# Designing a minibinder against ATP synthase subunit delta

One glutamate on ATP synthase subunit delta, from an unclassified bacterium, lies within reach of both helices of a 69-residue minibinder, beside a largely helical patch of nonpolar side chains.

Target: MKLEAYAKNHATALYEVSDKFDQQESLMNFMEDFAKVIKISPELRSFIQSKKVKNLEKSKLLYQSFKDNSNSIFIEYINTIDIDFNLKLFRKIFKHFSLIYSSRMDIINVTAYVADLANSNSDEIKSILGHKLKKSLKFKIIEDPALIGGIKVRIGNKFLDSTIKSQLSEMKQSLIESKRN

Starting binder: MRTNAERAVYLAEFHINILKPYKEYLKKEMKKDGDDDEEDKEELEQLEKALKRAERELERAKKKARKSE

Folding the sequences together gives this model.
Amino acid sequence: MKLEAYAKNHATALYEVSDKFDQQESLMNFMEDFAKVIKISPELRSFIQSKKVKNLEKSKLLYQSFKDNSNSIFIEYINTIDIDFNLKLFRKIFKHFSLIYSSRMDIINVTAYVADLANSNSDEIKSILGHKLKKSLKFKIIEDPALIGGIKVRIGNKFLDSTIKSQLSEMKQSLIESKRN
Amino acid sequence: MRTNAERAVYLAEFHINILKPYKEYLKKEMKKDGDDDEEDKEELEQLEKALKRAERELERAKKKARKSE
């Protein structure tokens, strides 16, 4: 198996494990910090490149260093692989994990419910929500005649369940301001 | 949310937290093999110099973080 394909498969697996434990952001931050220190420290690079320090010892040393603050998923990963952990492998894993992380953080599912689909501007609603959420949206709009005007929004699997009046007023005001602007 | 000064403190500590245990590991390995491996002695010397630099950088970062309060 080529090292690039190995690294891509392992970055995908690391992301899936981190997502299961809701640690994808902390793992991304740990890898970013690790990469920054590697860039400025020849001694850390020598540690990582050492063939004398086996993966088990690298994992132990990192665990001792970060047991209270470290992302244990990454540290335990080093001990599970069947090739030497080194800079080349780390950089490829970090590259692929970063791509997956950015892709997943940039797209969210949003469903908007409106009372009258024919008189609603779905493109405008999507644009306002995208700007407010700072995300690319996988957007649906569905008609719900039971609504008494206004918009009900679901983000992912959650409805906006904080004060319903406040959420509707804020959303309505945003749509009115965008229309007049 | 971390300020730039607080992040500099964190990164300096991150660096030291790896280098210190690695230094102790090398010391243990040198004792097992005796004291006649010149490559290990040179690596240990470079590591000690790097720790002194990293500790100075940590102190500079801490001073900046206190000043920004």

All structures and effects here come from a structure prediction model, and real binding may differ. Each trial mutates the incumbent, the best binder so far, and is compared with it.

## Trial 1: P21E/Y22F

What does P21E/Y22F do in the first helix?

Prediction: Computed binding goes down. Binder Pro21 grazes target Leu61, Gln64 and Ser65, while binder Tyr22 rests on target Phe47. The variant has no reliable pose, and neither mutation can be singled out.

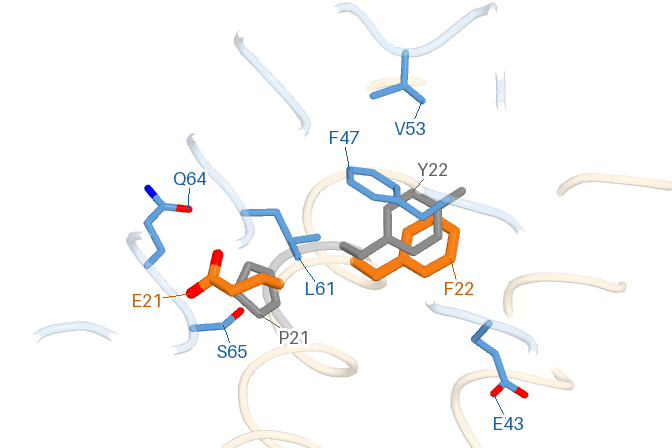
P21E/Y22F near target Phe47, Leu61 and Ser65, with old side chains gray, new ones orange and target residues blue. Here and below, any dashes link polar atoms that lie close in one sampled model; the discussion ignores those that don't recur across predictions.

## Trial 2: A50L

How does A50L fare in the second helix?

Prediction: It is predicted to be deleterious. Binder Ala50 sits against target Glu43. Leucine may crowd that spot, though its placement is uncertain.

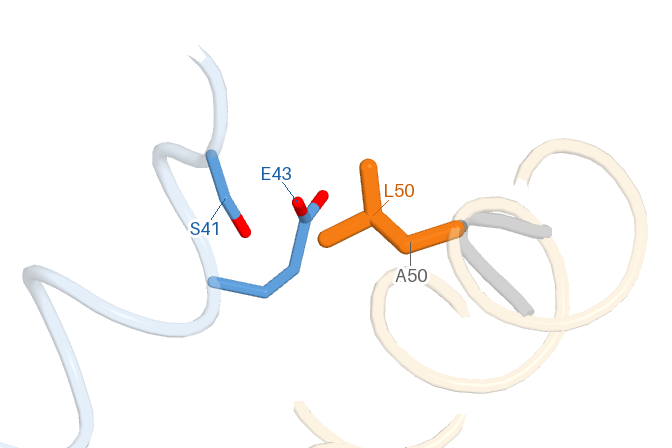
A50L laid onto the earlier pose, near target Ser41 and Glu43.

## Trial 3: H15E

What follows from H15E in the first helix?

Prediction: Predicted affinity increases, making this the incumbent. Like histidine, binder Glu15 touches target Val37 and hydrogen-bonds to Ser41. Binder Leu19 and Tyr22 gain contact with target Leu44 and Val53, respectively, which may offset the like charge now near target Glu43.

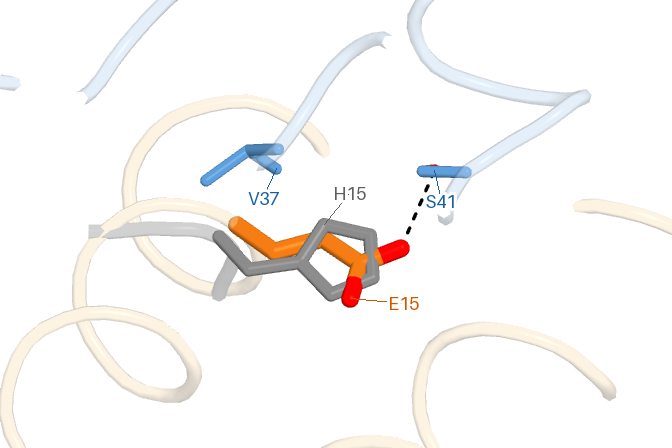
H15E beside target Val37 and Ser41.

## Trial 4: Y10L

What happens with Y10L, earlier in that helix?

Prediction: Computed binding goes down sharply. Binder Tyr10 lies against target Asp33 and hydrogen-bonds to it. Leucine cannot make that bond, but without a trustworthy pose the cause remains open.

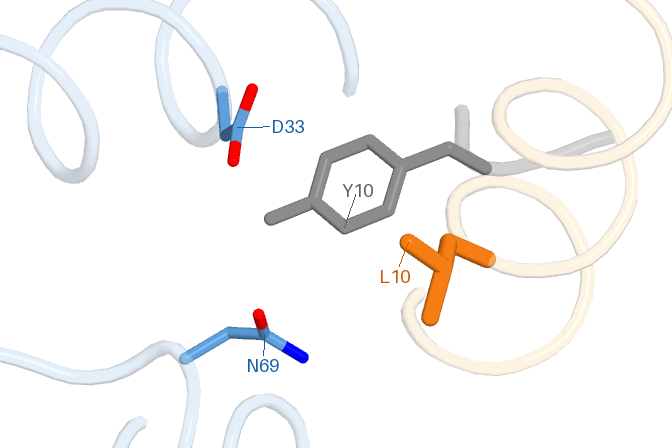
Y10L near target Asp33 and Asn69.

## Trial 5: L19V/Y22S

What comes of two smaller side chains, L19V/Y22S?

Prediction: The variant is predicted to bind far more weakly. Binder Leu19 covers target Glu43 and Leu44, and binder Tyr22 meets target Phe47 and Val53. Shrinking both plausibly removes packing, although no dependable pose emerges.

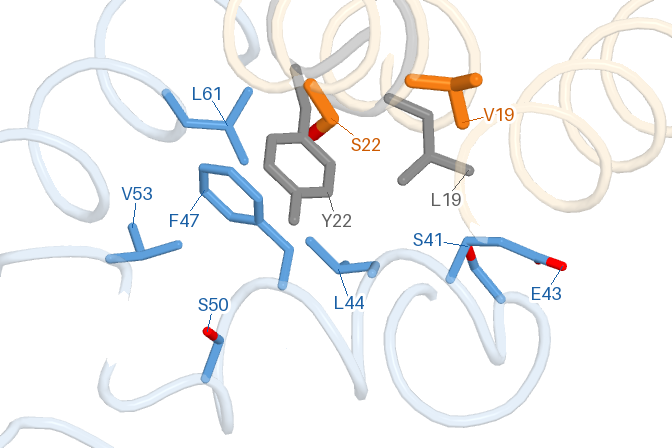
L19V/Y22S near target Glu43, Leu44, Phe47 and Val53.

## Trial 6: P21V

What does P21V do alone?

Prediction: It is predicted to be strongly deleterious. Valine cannot be placed with confidence, and the light contact of binder Pro21 with target Leu61, Gln64 and Ser65 does not explain the drop.

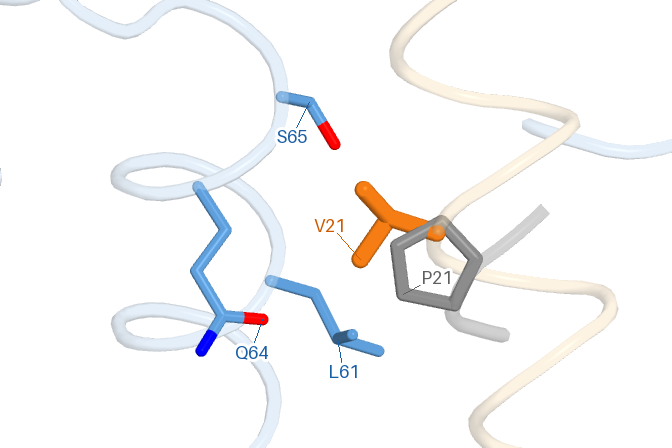
P21V near target Leu61, Gln64 and Ser65.

## Trial 7: L19I

Does L19I, a swap between isomers, matter?

Prediction: Predicted affinity decreases greatly, and the pose is uncertain. Isoleucine, like valine, branches next to the backbone, which may fit poorly where binder Leu19 meets target Glu43 and Leu44.

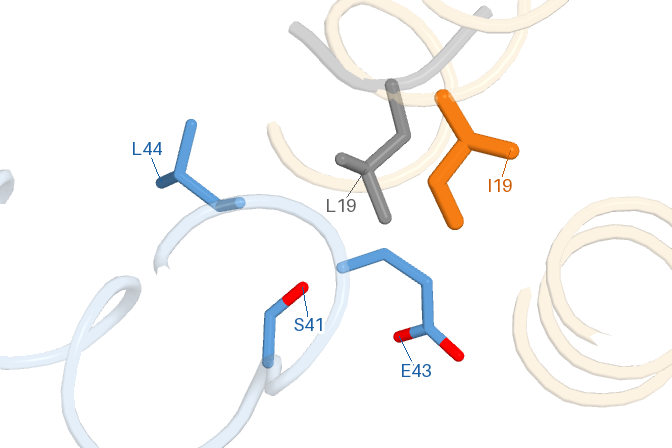
L19I near target Ser41, Glu43 and Leu44.

## Trial 8: F14K

How does F14K change things?

Prediction: It is predicted to diminish binding. Binder Phe14 nestles among target Phe30, Asp33, Phe34, Val37 and Phe66. A charge is probably costly in this mostly nonpolar pocket, though lysine yields no reliable pose.

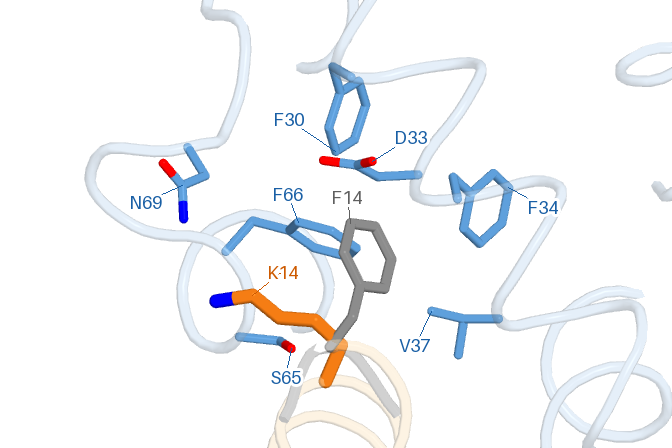
F14K among target Phe30, Asp33, Phe34, Val37 and Phe66.

## Trial 9: Y25W

What is the effect of Y25W, late in the first helix?

Prediction: It is predicted to boost binding and is carried forward. Binder Trp25 keeps tyrosine's contacts with target Val53, Glu57 and Leu61 and adds a hydrogen bond to Glu57. An indole, with its broad face and NH donor, seems suited to this mixed surface.

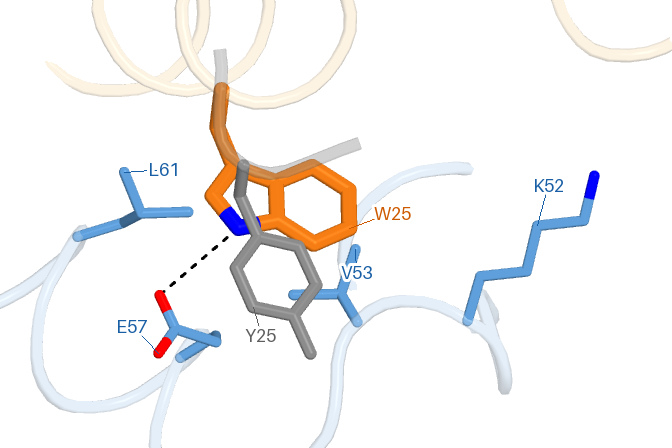
Y25W beside target Val53, Glu57 and Leu61.

## Trial 10: Y10H

What about a smaller ring, Y10H?

Prediction: This variant is predicted to bind far more tightly and becomes the incumbent. Binder His10 retains the hydrogen bond to target Asp33 without pressing against it, and binder Leu11 gains contact with target Lys36. The smaller ring may let the helix settle more comfortably.

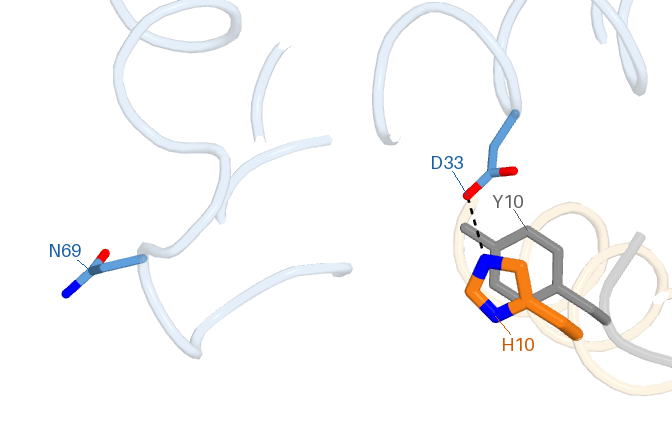
Y10H near target Asp33 and Asn69.

## Trial 11: E15Q

What happens when E15Q removes a charge?

Prediction: Computed binding goes down. Binder Gln15 keeps the contact with target Val37 and the hydrogen bond to Ser41, and sheds the like charge near Glu43. These contacts do not explain the preference for glutamate.

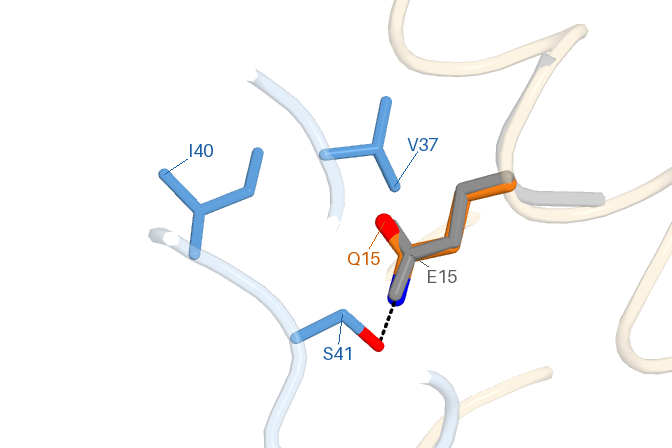
E15Q near target Val37, Ile40 and Ser41.

## Trial 12: R7E/F14M/I18F

How does R7E/F14M/I18F fare?

Prediction: The trio is predicted to be beneficial and joins the incumbent. Binder Glu7 forms a salt bridge with target Lys36, where arginine placed a like charge. Binder Met14 keeps target Asp33, Val37 and Phe66 but leaves Phe30 and Phe34. Binder Phe18 trades target Phe34 and Leu62 for Glu43 and Leu61, retaining Leu44, Phe47 and Phe66. Charge pairing and repacking may both contribute, but no mutation is tested alone.

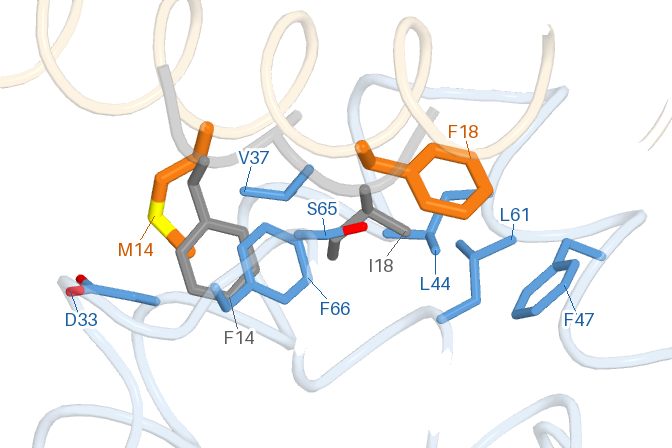
F14M and I18F near target Val37, Leu44, Phe47 and Phe66.

## Trial 13: H10Y/L47Y

What does H10Y/L47Y, a tyrosine in each helix, bring?

Prediction: Predicted affinity decreases steeply. Binder Tyr10 hydrogen-bonds to target Asn69 as well as Asp33, and binder Tyr47 adds a bond to the backbone of target Glu43. However, binder Phe18 loses target Leu61 and Phe66, and binder Pro21 loses target Ser65. The new bonds may come at the expense of central packing.

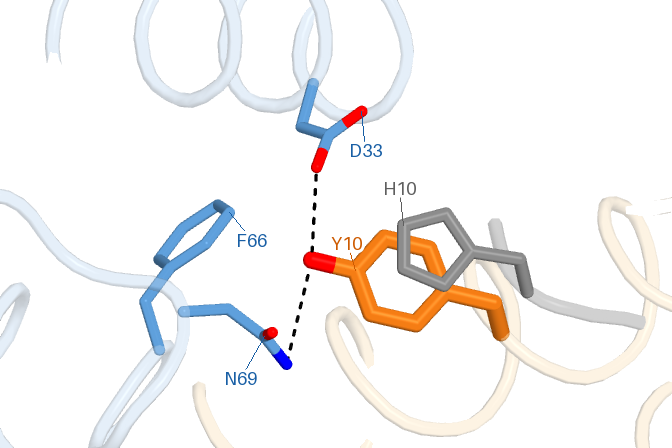
H10Y near target Asp33, Phe66 and Asn69.

## Trial 14: H10N/L11I/R53E

What results from H10N/L11I/R53E?

Prediction: The set is predicted to be strongly deleterious. Binder His10, Leu11 and Arg53 engage target Asp33, Lys36 and Glu43, respectively, whereas none of their replacements holds a stable contact. The binder's hydrogen bonds to target Ser41 and Ser65 also vanish. Turning the Glu43 salt bridge into a like-charge pairing is one possible cause.

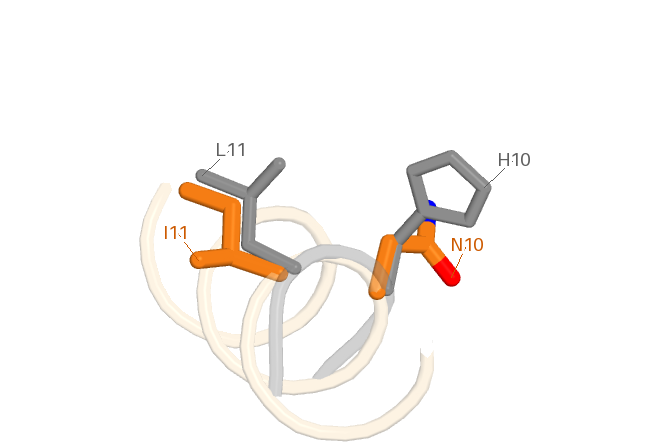
H10N and L11I, with the old binder laid onto the new pose and no target residue close enough to draw.

## Trial 15: N17R

What does N17R do midway along the first helix?

Prediction: It is predicted to be neutral and is not kept. The hydrogen bond from binder position 17 to target Ser65 involves backbone and survives, which may explain the tolerance. Binder Phe18 loses target Phe66 without evident cost.

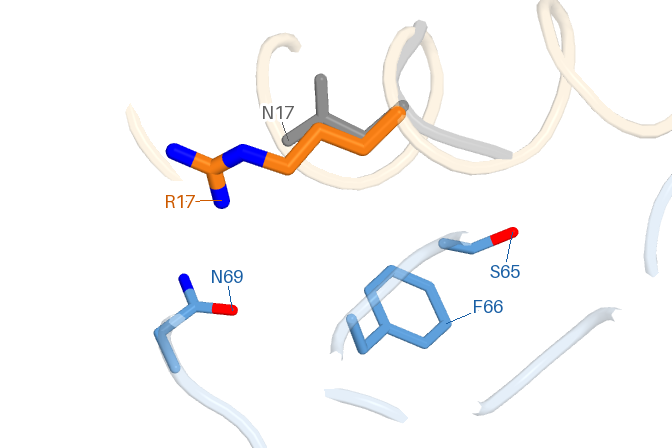
N17R near target Ser65, Phe66 and Asn69.

## Trial 16: H10L/P21V

How does H10L/P21V behave in the current incumbent?

Prediction: Computed binding goes up, and both mutations are kept. Binder Leu10 gives up histidine's hydrogen bond and only brushes target Asp33 and Asn69. Binder Val21 adds target Leu61 to proline's contacts with Gln64 and Ser65, while binder Asn17 exchanges its bond to Ser65 for simple contact.

Leu10 and Val21 were each predicted to be strongly deleterious in an earlier design, so their effects appear to depend on each other or on the intervening mutations.

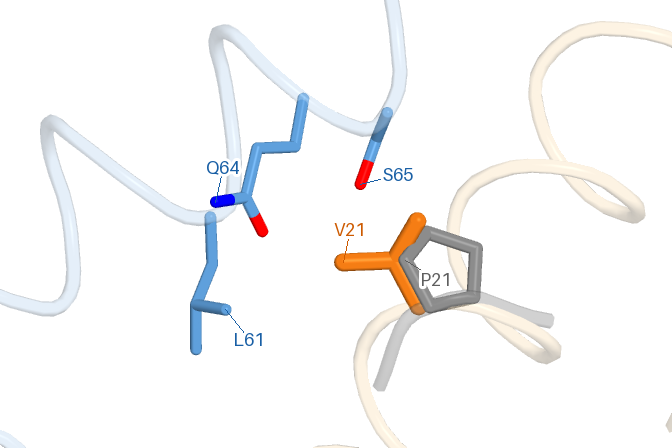
P21V beside target Leu61, Gln64 and Ser65.

## Trial 17: D37G

Does D37G, in the binder's connecting loop, matter?

Prediction: Predicted affinity is essentially unchanged, and the incumbent stays. Neither aspartate nor glycine makes lasting contact with the target, which is consistent with a peripheral position.

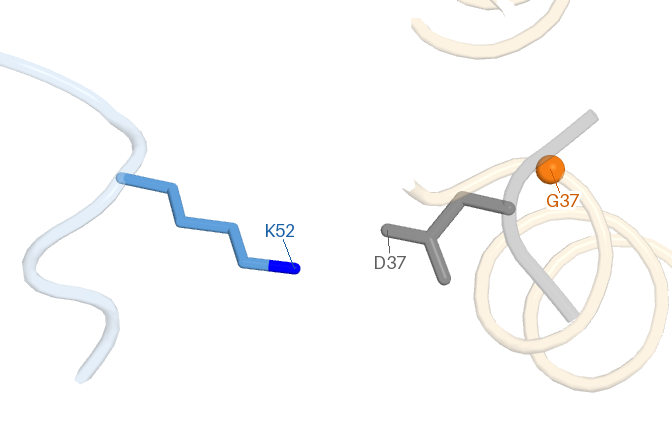
D37G with target Lys52.

## The final design

The overall best comes from trial 16 and carries R7E/Y10L/F14M/H15E/I18F/P21V/Y25W. It is predicted to bind far more tightly than the starting binder, with a confidently modelled interface.

Final binder: MRTNAEEAVLLAEMEINFLKVYKEWLKKEMKKDGDDDEEDKEELEQLEKALKRAERELERAKKKARKSE

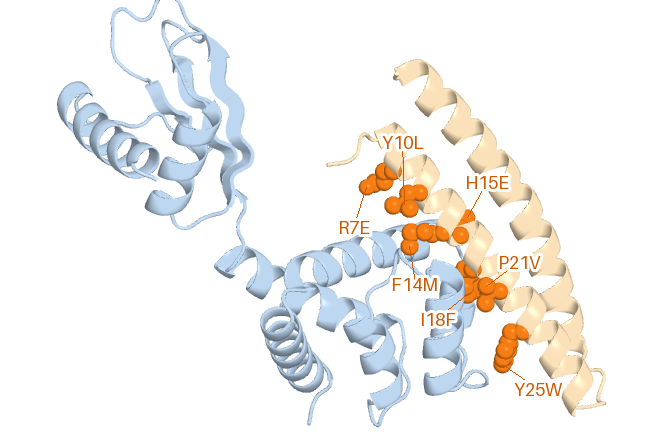
The final complex, with the target pale blue, the binder pale orange and side chains that differ from the start as orange spheres.

## What this target wants

The predictions favor a nonpolar stripe along the binder's first helix. Met14 and Phe18 cover target Val37, Leu44, Phe47 and Phe66, with Leu19 and Tyr22 alongside. Trp25 contacts target Val53 and Leu61 and hydrogen-bonds to Glu57.

Around this stripe, they favor binder Glu15 at target Ser41 and designs that pair binder Glu7 with target Lys36 and binder Arg53 with target Glu43, although neither salt bridge is tested alone. Binder positions 10 and 21 depend on context: histidine outperforms tyrosine at 10, while Leu10 and Val21 are favored only as a pair in the later design.

The predictions disfavor lysine at binder position 14, isoleucine at 19, shrinking 19 and 22 together, leucine at 50, and extra hydrogen bonds that come with lost central packing.